Nanobody variants against a tick transcription termination factor 2-like protein

The target is transcription termination factor 2-like from Rhipicephalinae, possibly a single domain of it: MTRRKIKTLLDMLLKVREESNNQDKSVVVSRWTSLLSLVRHHLERRGIPSVTIQGSVPGHQRASYVAKFNEQRGGPTVMLLSLEAGGVGLNLVGGNHMFVLDVHW

The starting nanobody, numbered sequentially along the chain like the target, is: QVKLEESGGGLVQAGGSLRLSCAASGSTSSIDYMGWFRQAPGKEREFVADISWDGKEIYYADSVKGRFTIYRDNYKNTVYLQMNSLKPEDTAVYYCNALSYERAAIYWGQGTQVTVSS

Computed backbone of the complex, before any changes:
Amino acid sequence: MTRRKIKTLLDMLLKVREESNNQDKSVVVSRWTSLLSLVRHHLERRGIPSVTIQGSVPGHQRASYVAKFNEQRGGPTVMLLSLEAGGVGLNLVGGNHMFVLDVHW
Amino acid sequence: QVKLEESGGGLVQAGGSLRLSCAASGSTSSIDYMGWFRQAPGKEREFVADISWDGKEIYYADSVKGRFTIYRDNYKNTVYLQMNSLKPEDTAVYYCNALSYERAAIYWGQGTQVTVSS
């Protein structure tokens, strides 16, 4: 179950990356920070740069991560965002795609 | 819980070889991948290699392909990293890790130092 959801998300992220010639940026949102950590691991395995924003990230550091994600050229192409952190009105103008990762248990 | 214990690190001259070992204990039946990351001083942690529990999927970072080989023992609780043709750039702390989808968790060892002198 978790394996299939993670693999499906990764396939979608890779397809976006291939079809956009690495230009498009994606936001992955989940209530579960443990699932975001699994996604990050697979991105690291593939050399895909990412940033993570969750409740433990200080505000000044969030602004830095958002600025890097919003860069028109370069920077991380995936933002991993916890649901509670997303509720503070982040400006993600760099993002082209949004994926919500949930788990039914 | 899964516990990971690394061994086999040390000092070696450039061109030499080392074999790292990582033994998993505890609730190991849920592990999907085991592998290695490394971190040199002042650098970000980077992926080195991993292998699936059934041995059918093996991945290497481009920087180590052809020089490093990951494999597992018959009991599948221990993974090895054979490191050949070592370069000073391979100097780092090598961390074993294990990934479990069922537990939505990544487990880390404490690390073993590998130092390659010129």

All structures and binding effects here are computed, not measured.

The first variant carries D50E and L99T, and the predicted verdict is strongly destabilizing for binding. In the template, the best design so far, Asp50 of CDR2 forms a salt bridge with target Arg45, and Leu99 of CDR3 packs against target Leu38, His41 and His42. The variant cannot be placed reliably, so its contacts are unknown. Glutamate keeps the charge but reaches farther, while threonine offers less hydrophobic surface than leucine. Either could spoil the fit.

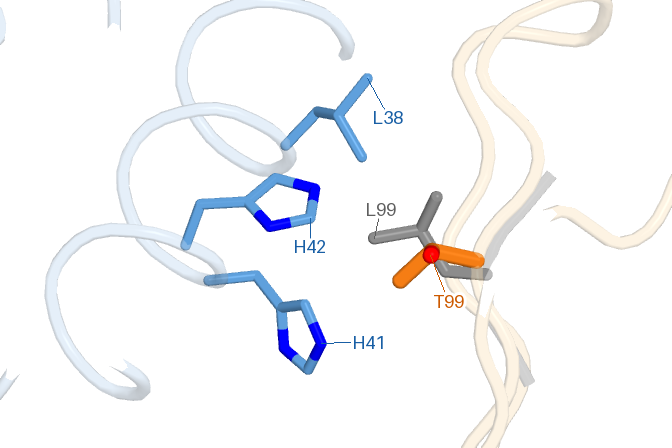
L99T beside target Leu38, His41 and His42, with the old side chain in gray, the new one in orange and the target's residues in blue. Dashes in these pictures mark polar contacts in a single prediction; some don't hold up in repeat predictions, and the text doesn't count them.

D50T with Y101R versus the template: far weaker predicted binding, with no dependable pose. Threonine cannot replace the Asp50 salt bridge. Tyr101 in CDR3 lies against target Arg3 and Ile6 and hydrogen-bonds to His42, so an arginine here would probably face a like charge.

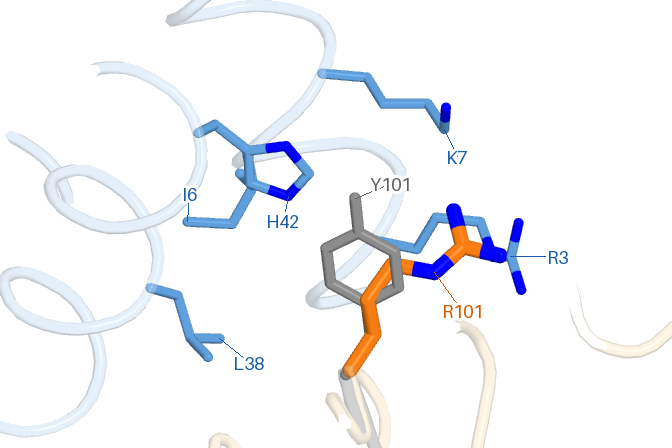
Y101R, with the variant laid onto the template's pose, near target Arg3, Ile6, Lys7, Leu38 and His42.

Consider N97T with S100Y, both in CDR3. Predicted affinity is lowered, and the binding mode is uncertain. In the template, Asn97 only grazes target His41 and Ser100 only grazes target Leu38. Such light contacts do not explain the loss, though a branched threonine or bulky tyrosine might reshape the loop.

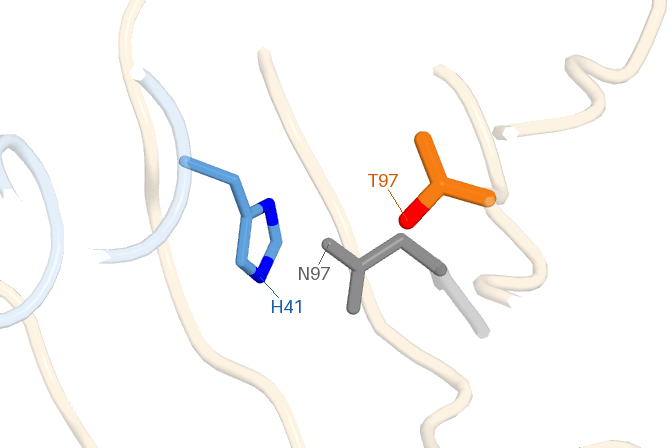
N97T next to target His41.

With Y101E and A105K, predicted affinity rises. Glu101 keeps the hydrogen bond to target His42, packs on Arg3 and Leu38 where tyrosine packed on Arg3 and Ile6, and adds a salt bridge to Arg3. Lys105 brushes target Leu38, just as alanine did. The new charge pair is the likeliest source of the gain, although neither swap is tested alone. This variant becomes the template.

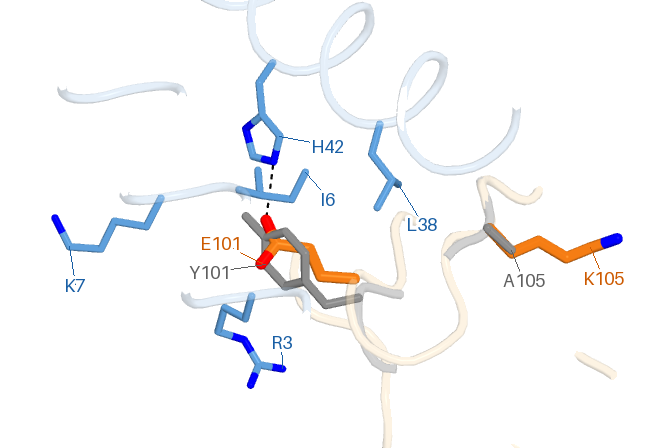
Y101E and A105K with target Arg3, Ile6, Lys7, Leu38 and His42.

The next variant pairs D32W with E101D and is predicted to be strongly destabilizing for binding. No clear pose emerges. In the template, both Asp32 of CDR1 and Glu101 form salt bridges with target Arg3. Tryptophan removes the charge at 32, and the shorter aspartate at 101 may struggle to reach both Arg3 and His42 on the target.

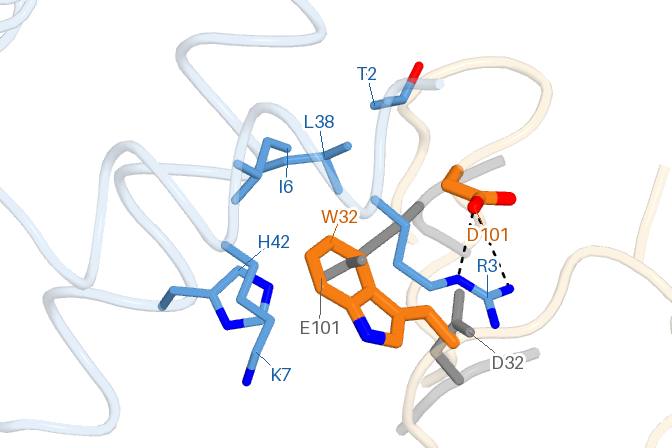
E101D and D32W with target Thr2, Arg3, Ile6, Lys7, Leu38 and His42.

D32A with Y33F versus the template: much weaker in the prediction, again without a settled pose. Phenylalanine keeps the ring that Tyr33 of CDR1 rests against target His42 and Arg45, while alanine gives up the salt bridge to Arg3. Losing Asp32 is common to this variant and the last, which suggests that its charge matters.

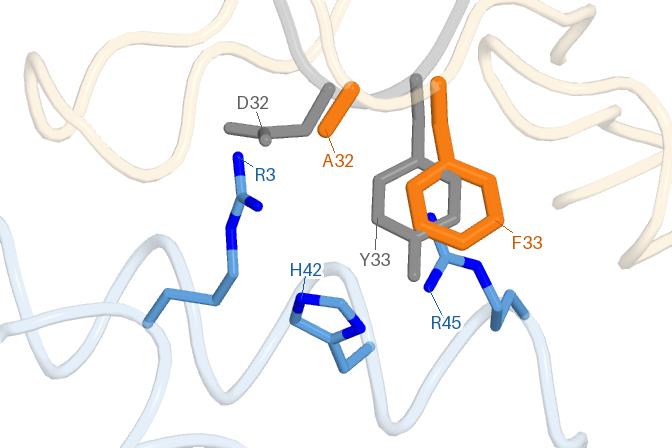
Y33F and D32A with target Arg3, His42 and Arg45.

Consider L99N with E101S. Modelled affinity is sharply lowered, and the binder's position is unresolved. Asparagine puts a polar amide where Leu99 packs on target Leu38 and His41. Serine has no charge for target Arg3 and little reach toward His42. Both CDR3 anchors are probably weakened at once.

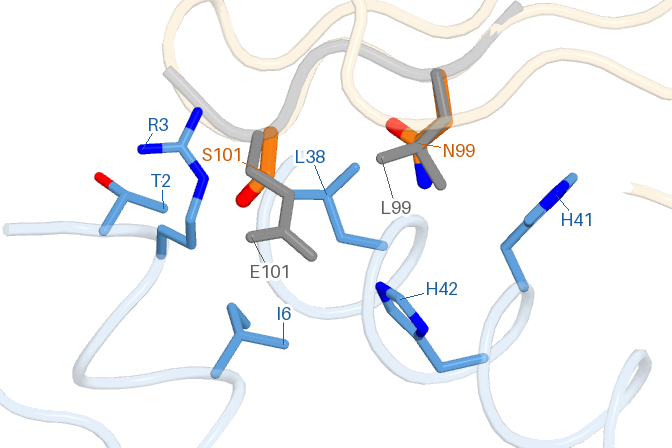
E101S and L99N, with the variant laid onto the template's pose, near target Thr2, Arg3, Ile6, Leu38, His41 and His42.

With W53R and A104I, predicted affinity holds about steady. Position 53 in CDR2 makes no lasting target contact with either side chain. In CDR3, Ala104 touches target Trp105, whereas Ile104 packs on target Thr2, Ser34 and Leu35. The new packing may merely replace the old, or the arginine may offset a gain. The template stays as it is.

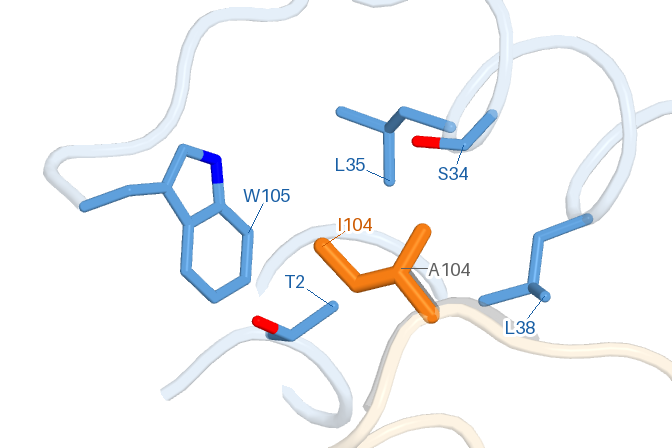
A104I with target Thr2, Ser34, Leu35, Leu38 and Trp105.

The following variant combines E101Y and I106E, and the computed verdict is strongly destabilizing, with no trustworthy pose. Returning to tyrosine forfeits the salt bridge from position 101 to target Arg3, but the starting design has a pose with that same tyrosine. Suspicion therefore also falls on Glu106, which puts a charge where a CDR3 isoleucine packs on target His41.

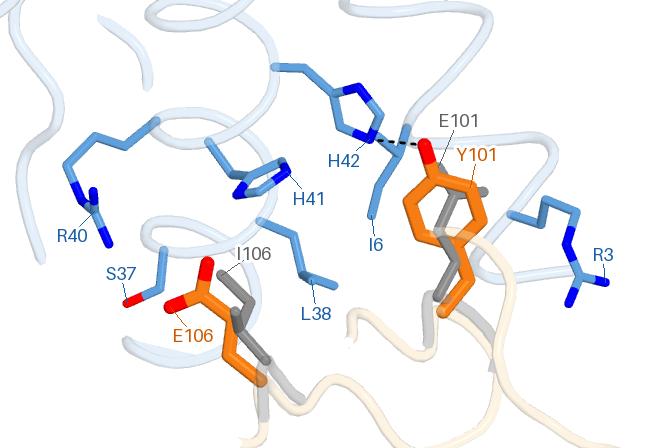
E101Y and I106E with target Arg3, Ile6, Ser37, Leu38, Arg40, His41 and His42.

D50S with I106F versus the template: far weaker predicted binding, and no contacts can be assigned with confidence. Serine cannot reproduce the way Asp50 both packs and pairs charges with target Arg45. Phenylalanine keeps position 106 hydrophobic, but its ring may be too large beside target His41. Every Asp50 replacement so far has fared badly, though always alongside another swap.

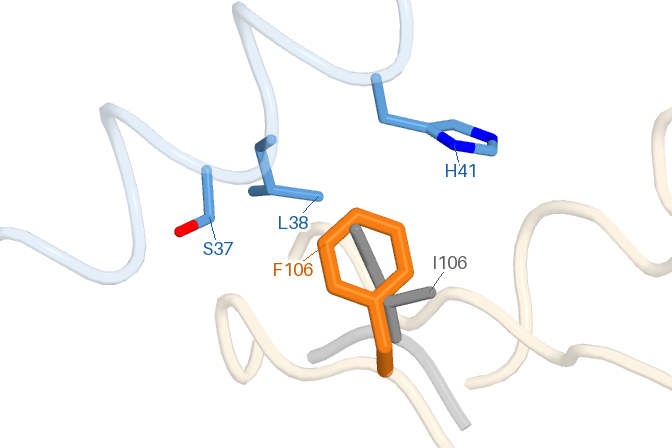
I106F with target Ser37, Leu38 and His41.

Consider Y59D with E101Q. Predicted affinity is greatly lowered, and the pose is undetermined. Tyr59 of CDR2 packs along target Arg45 and Arg46 and hydrogen-bonds to Arg46. Aspartate has a complementary charge but lacks the ring's reach and surface, so adding an acid near arginines is evidently no guarantee. Glutamine at 101 keeps the length of glutamate but cannot form its salt bridge to target Arg3.

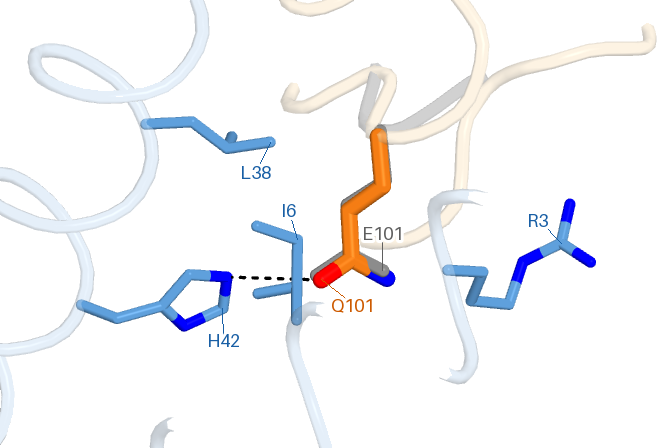
E101Q with target Arg3, Ile6, Leu38 and His42.

With R103E and A104I in CDR3, predicted affinity rises. Ile104 again trades target Trp105 for Thr2, Ser34 and Leu35, and Glu101 gains packing on target Ile6. Binder position 103 has no persistent contact as either arginine or glutamate. Since A104I with W53R gave no gain, the partner swap seems to matter. One reading is that this arginine-rich face of the target favors a less positive binder, even at positions that do not touch it. Both swaps enter the template.

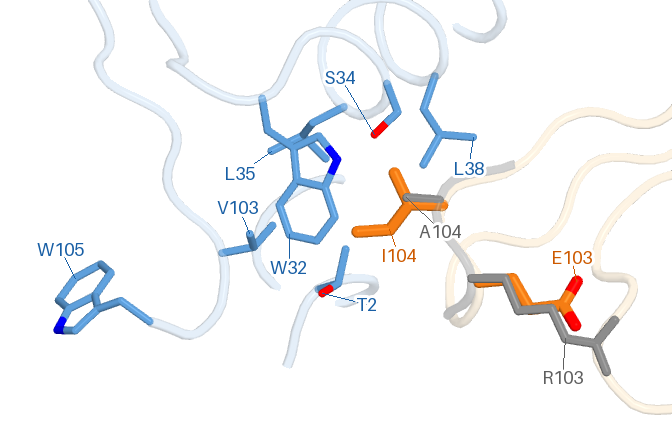
A104I and R103E with target Thr2, Trp32, Ser34, Leu35, Leu38, Val103 and Trp105.

The next variant carries S100Q and I104V and is predicted to be roughly neutral for binding. Gln100 loses the faint touch of serine on target Leu38. Val104 keeps target Ser34 and Leu35 and exchanges Thr2 for Leu38. Binder Glu102 now packs on target Thr2 and hydrogen-bonds to the backbone of Thr2 and Arg3, while Glu101 loses its packing on Arg3 and Ile6. The gains and losses appear to cancel, and the template is unchanged.

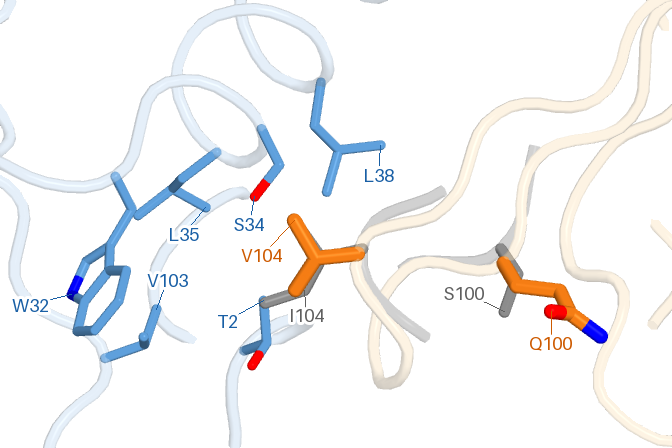
I104V and S100Q with target Thr2, Trp32, Ser34, Leu35, Leu38 and Val103.

T28V with Y33I, both in CDR1, versus the template: stronger predicted binding. Position 28 stays clear of the target. Tyr33 packs on target His42 and Arg45, whereas Ile33 only skims His41, His42 and Arg45. Elsewhere, Asp50 gains a hydrogen bond to target His41 and Ile104 extends its packing to target Leu38 and Val103, while Ile106 loses its hold on His41. Removing the ring may let neighboring residues seat better, though a contribution from Val28 cannot be excluded. This variant is the new template.

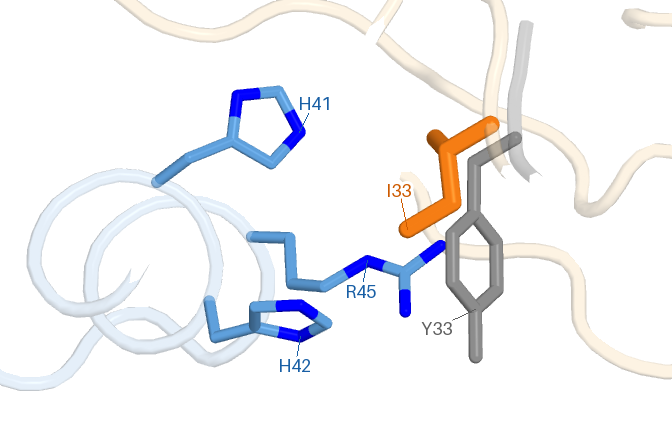
Y33I with target His41, His42 and Arg45.

Consider I33S with N97Q. Expected affinity is lowered. Ser33 makes a hydrogen bond to target Arg45, and Gln97 preserves the one that Asn97 now makes to target His41, but Asp50 stops packing on Arg45. The added hydrogen bond may not make up for that lost packing, or the longer glutamine may fit less well. The template keeps Ile33 and Asn97.

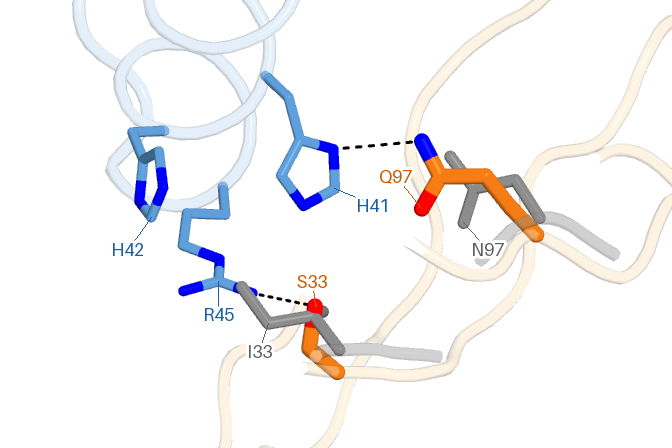
I33S and N97Q with target His41, His42 and Arg45.

With S100D and K105Q, predicted affinity falls steeply. Ser100 and Lys105 only brush target Leu38, and neither replacement keeps a steady contact. The pose shifts, Tyr59 loses its hydrogen bond to target Arg46, and Ile104 leaves target Val103. The two positions may help hold CDR3 in shape. Both swaps make the binder more negative, so net charge alone is a poor guide.

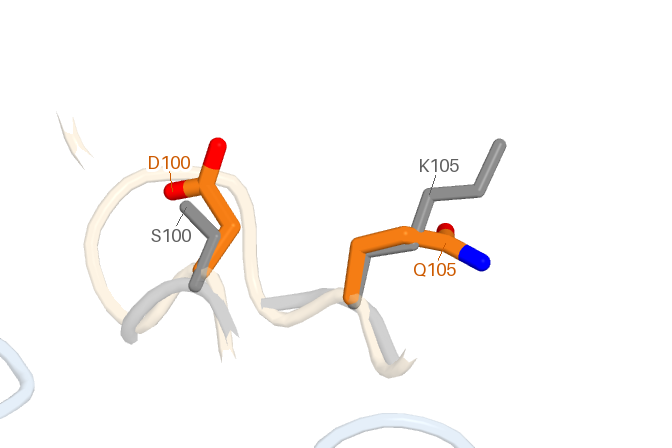
K105Q and S100D, with no target residue close enough to be drawn.

The best design overall carries T28V, Y33I, Y101E, R103E, A104I and A105K. It is predicted to bind far better than the starting nanobody, with moderate confidence in the modelled interface. Its sequence is: QVKLEESGGGLVQAGGSLRLSCAASGSVSSIDIMGWFRQAPGKEREFVADISWDGKEIYYADSVKGRFTIYRDNYKNTVYLQMNSLKPEDTAVYYCNALSEEEIKIYWGQGTQVTVSS

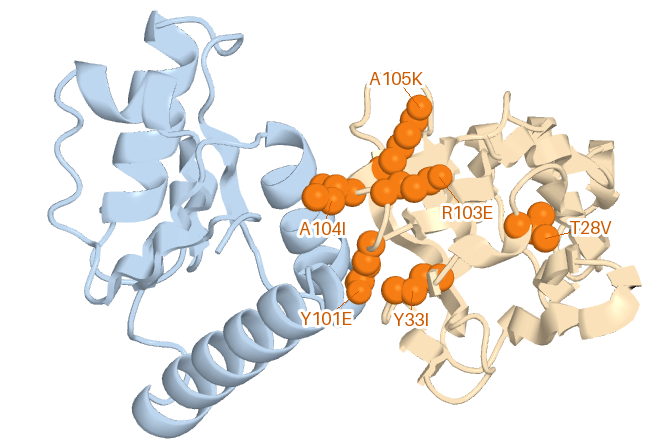
The whole final complex, with the target in pale blue, the binder in pale orange and the side chains that differ from the start as orange spheres.

On this largely helical site, the predictions favor well-placed acids against the target's arginines. Binder Asp32 and Glu101 pair with target Arg3, and the glutamate is long enough to hydrogen-bond to His42 as well. Binder Asp50 and Glu57 pair with target Arg45, and Asp50 and Asn97 hydrogen-bond to target His41. Aromatic side chains cover the same end of the site: framework Phe37 and Phe47 lie across target His41, Glu44 and Arg45, and Tyr59 lies along Arg45 and Arg46.

Around target Leu38, the predictions favor aliphatic side chains in CDR3. Leu99 covers Leu38 and His41, and Ile106 covers Ser37 and Leu38. Isoleucine at 104 reaches the patch of target Thr2, Ser34, Leu35 and Val103, and valine appears tolerable there. The best design also has isoleucine at 33 and glutamate at the non-contacting position 103.

The changes to avoid, by these predictions, are removing or resizing the acids at binder positions 32, 50 and 101, putting a positive charge opposite target Arg3, making 99 polar, making 106 charged or aromatic, and giving up the ring at 59. Even lightly contacting positions such as 97, 100 and 105 call for care. Because every variant carries two swaps, each single-position preference remains an inference.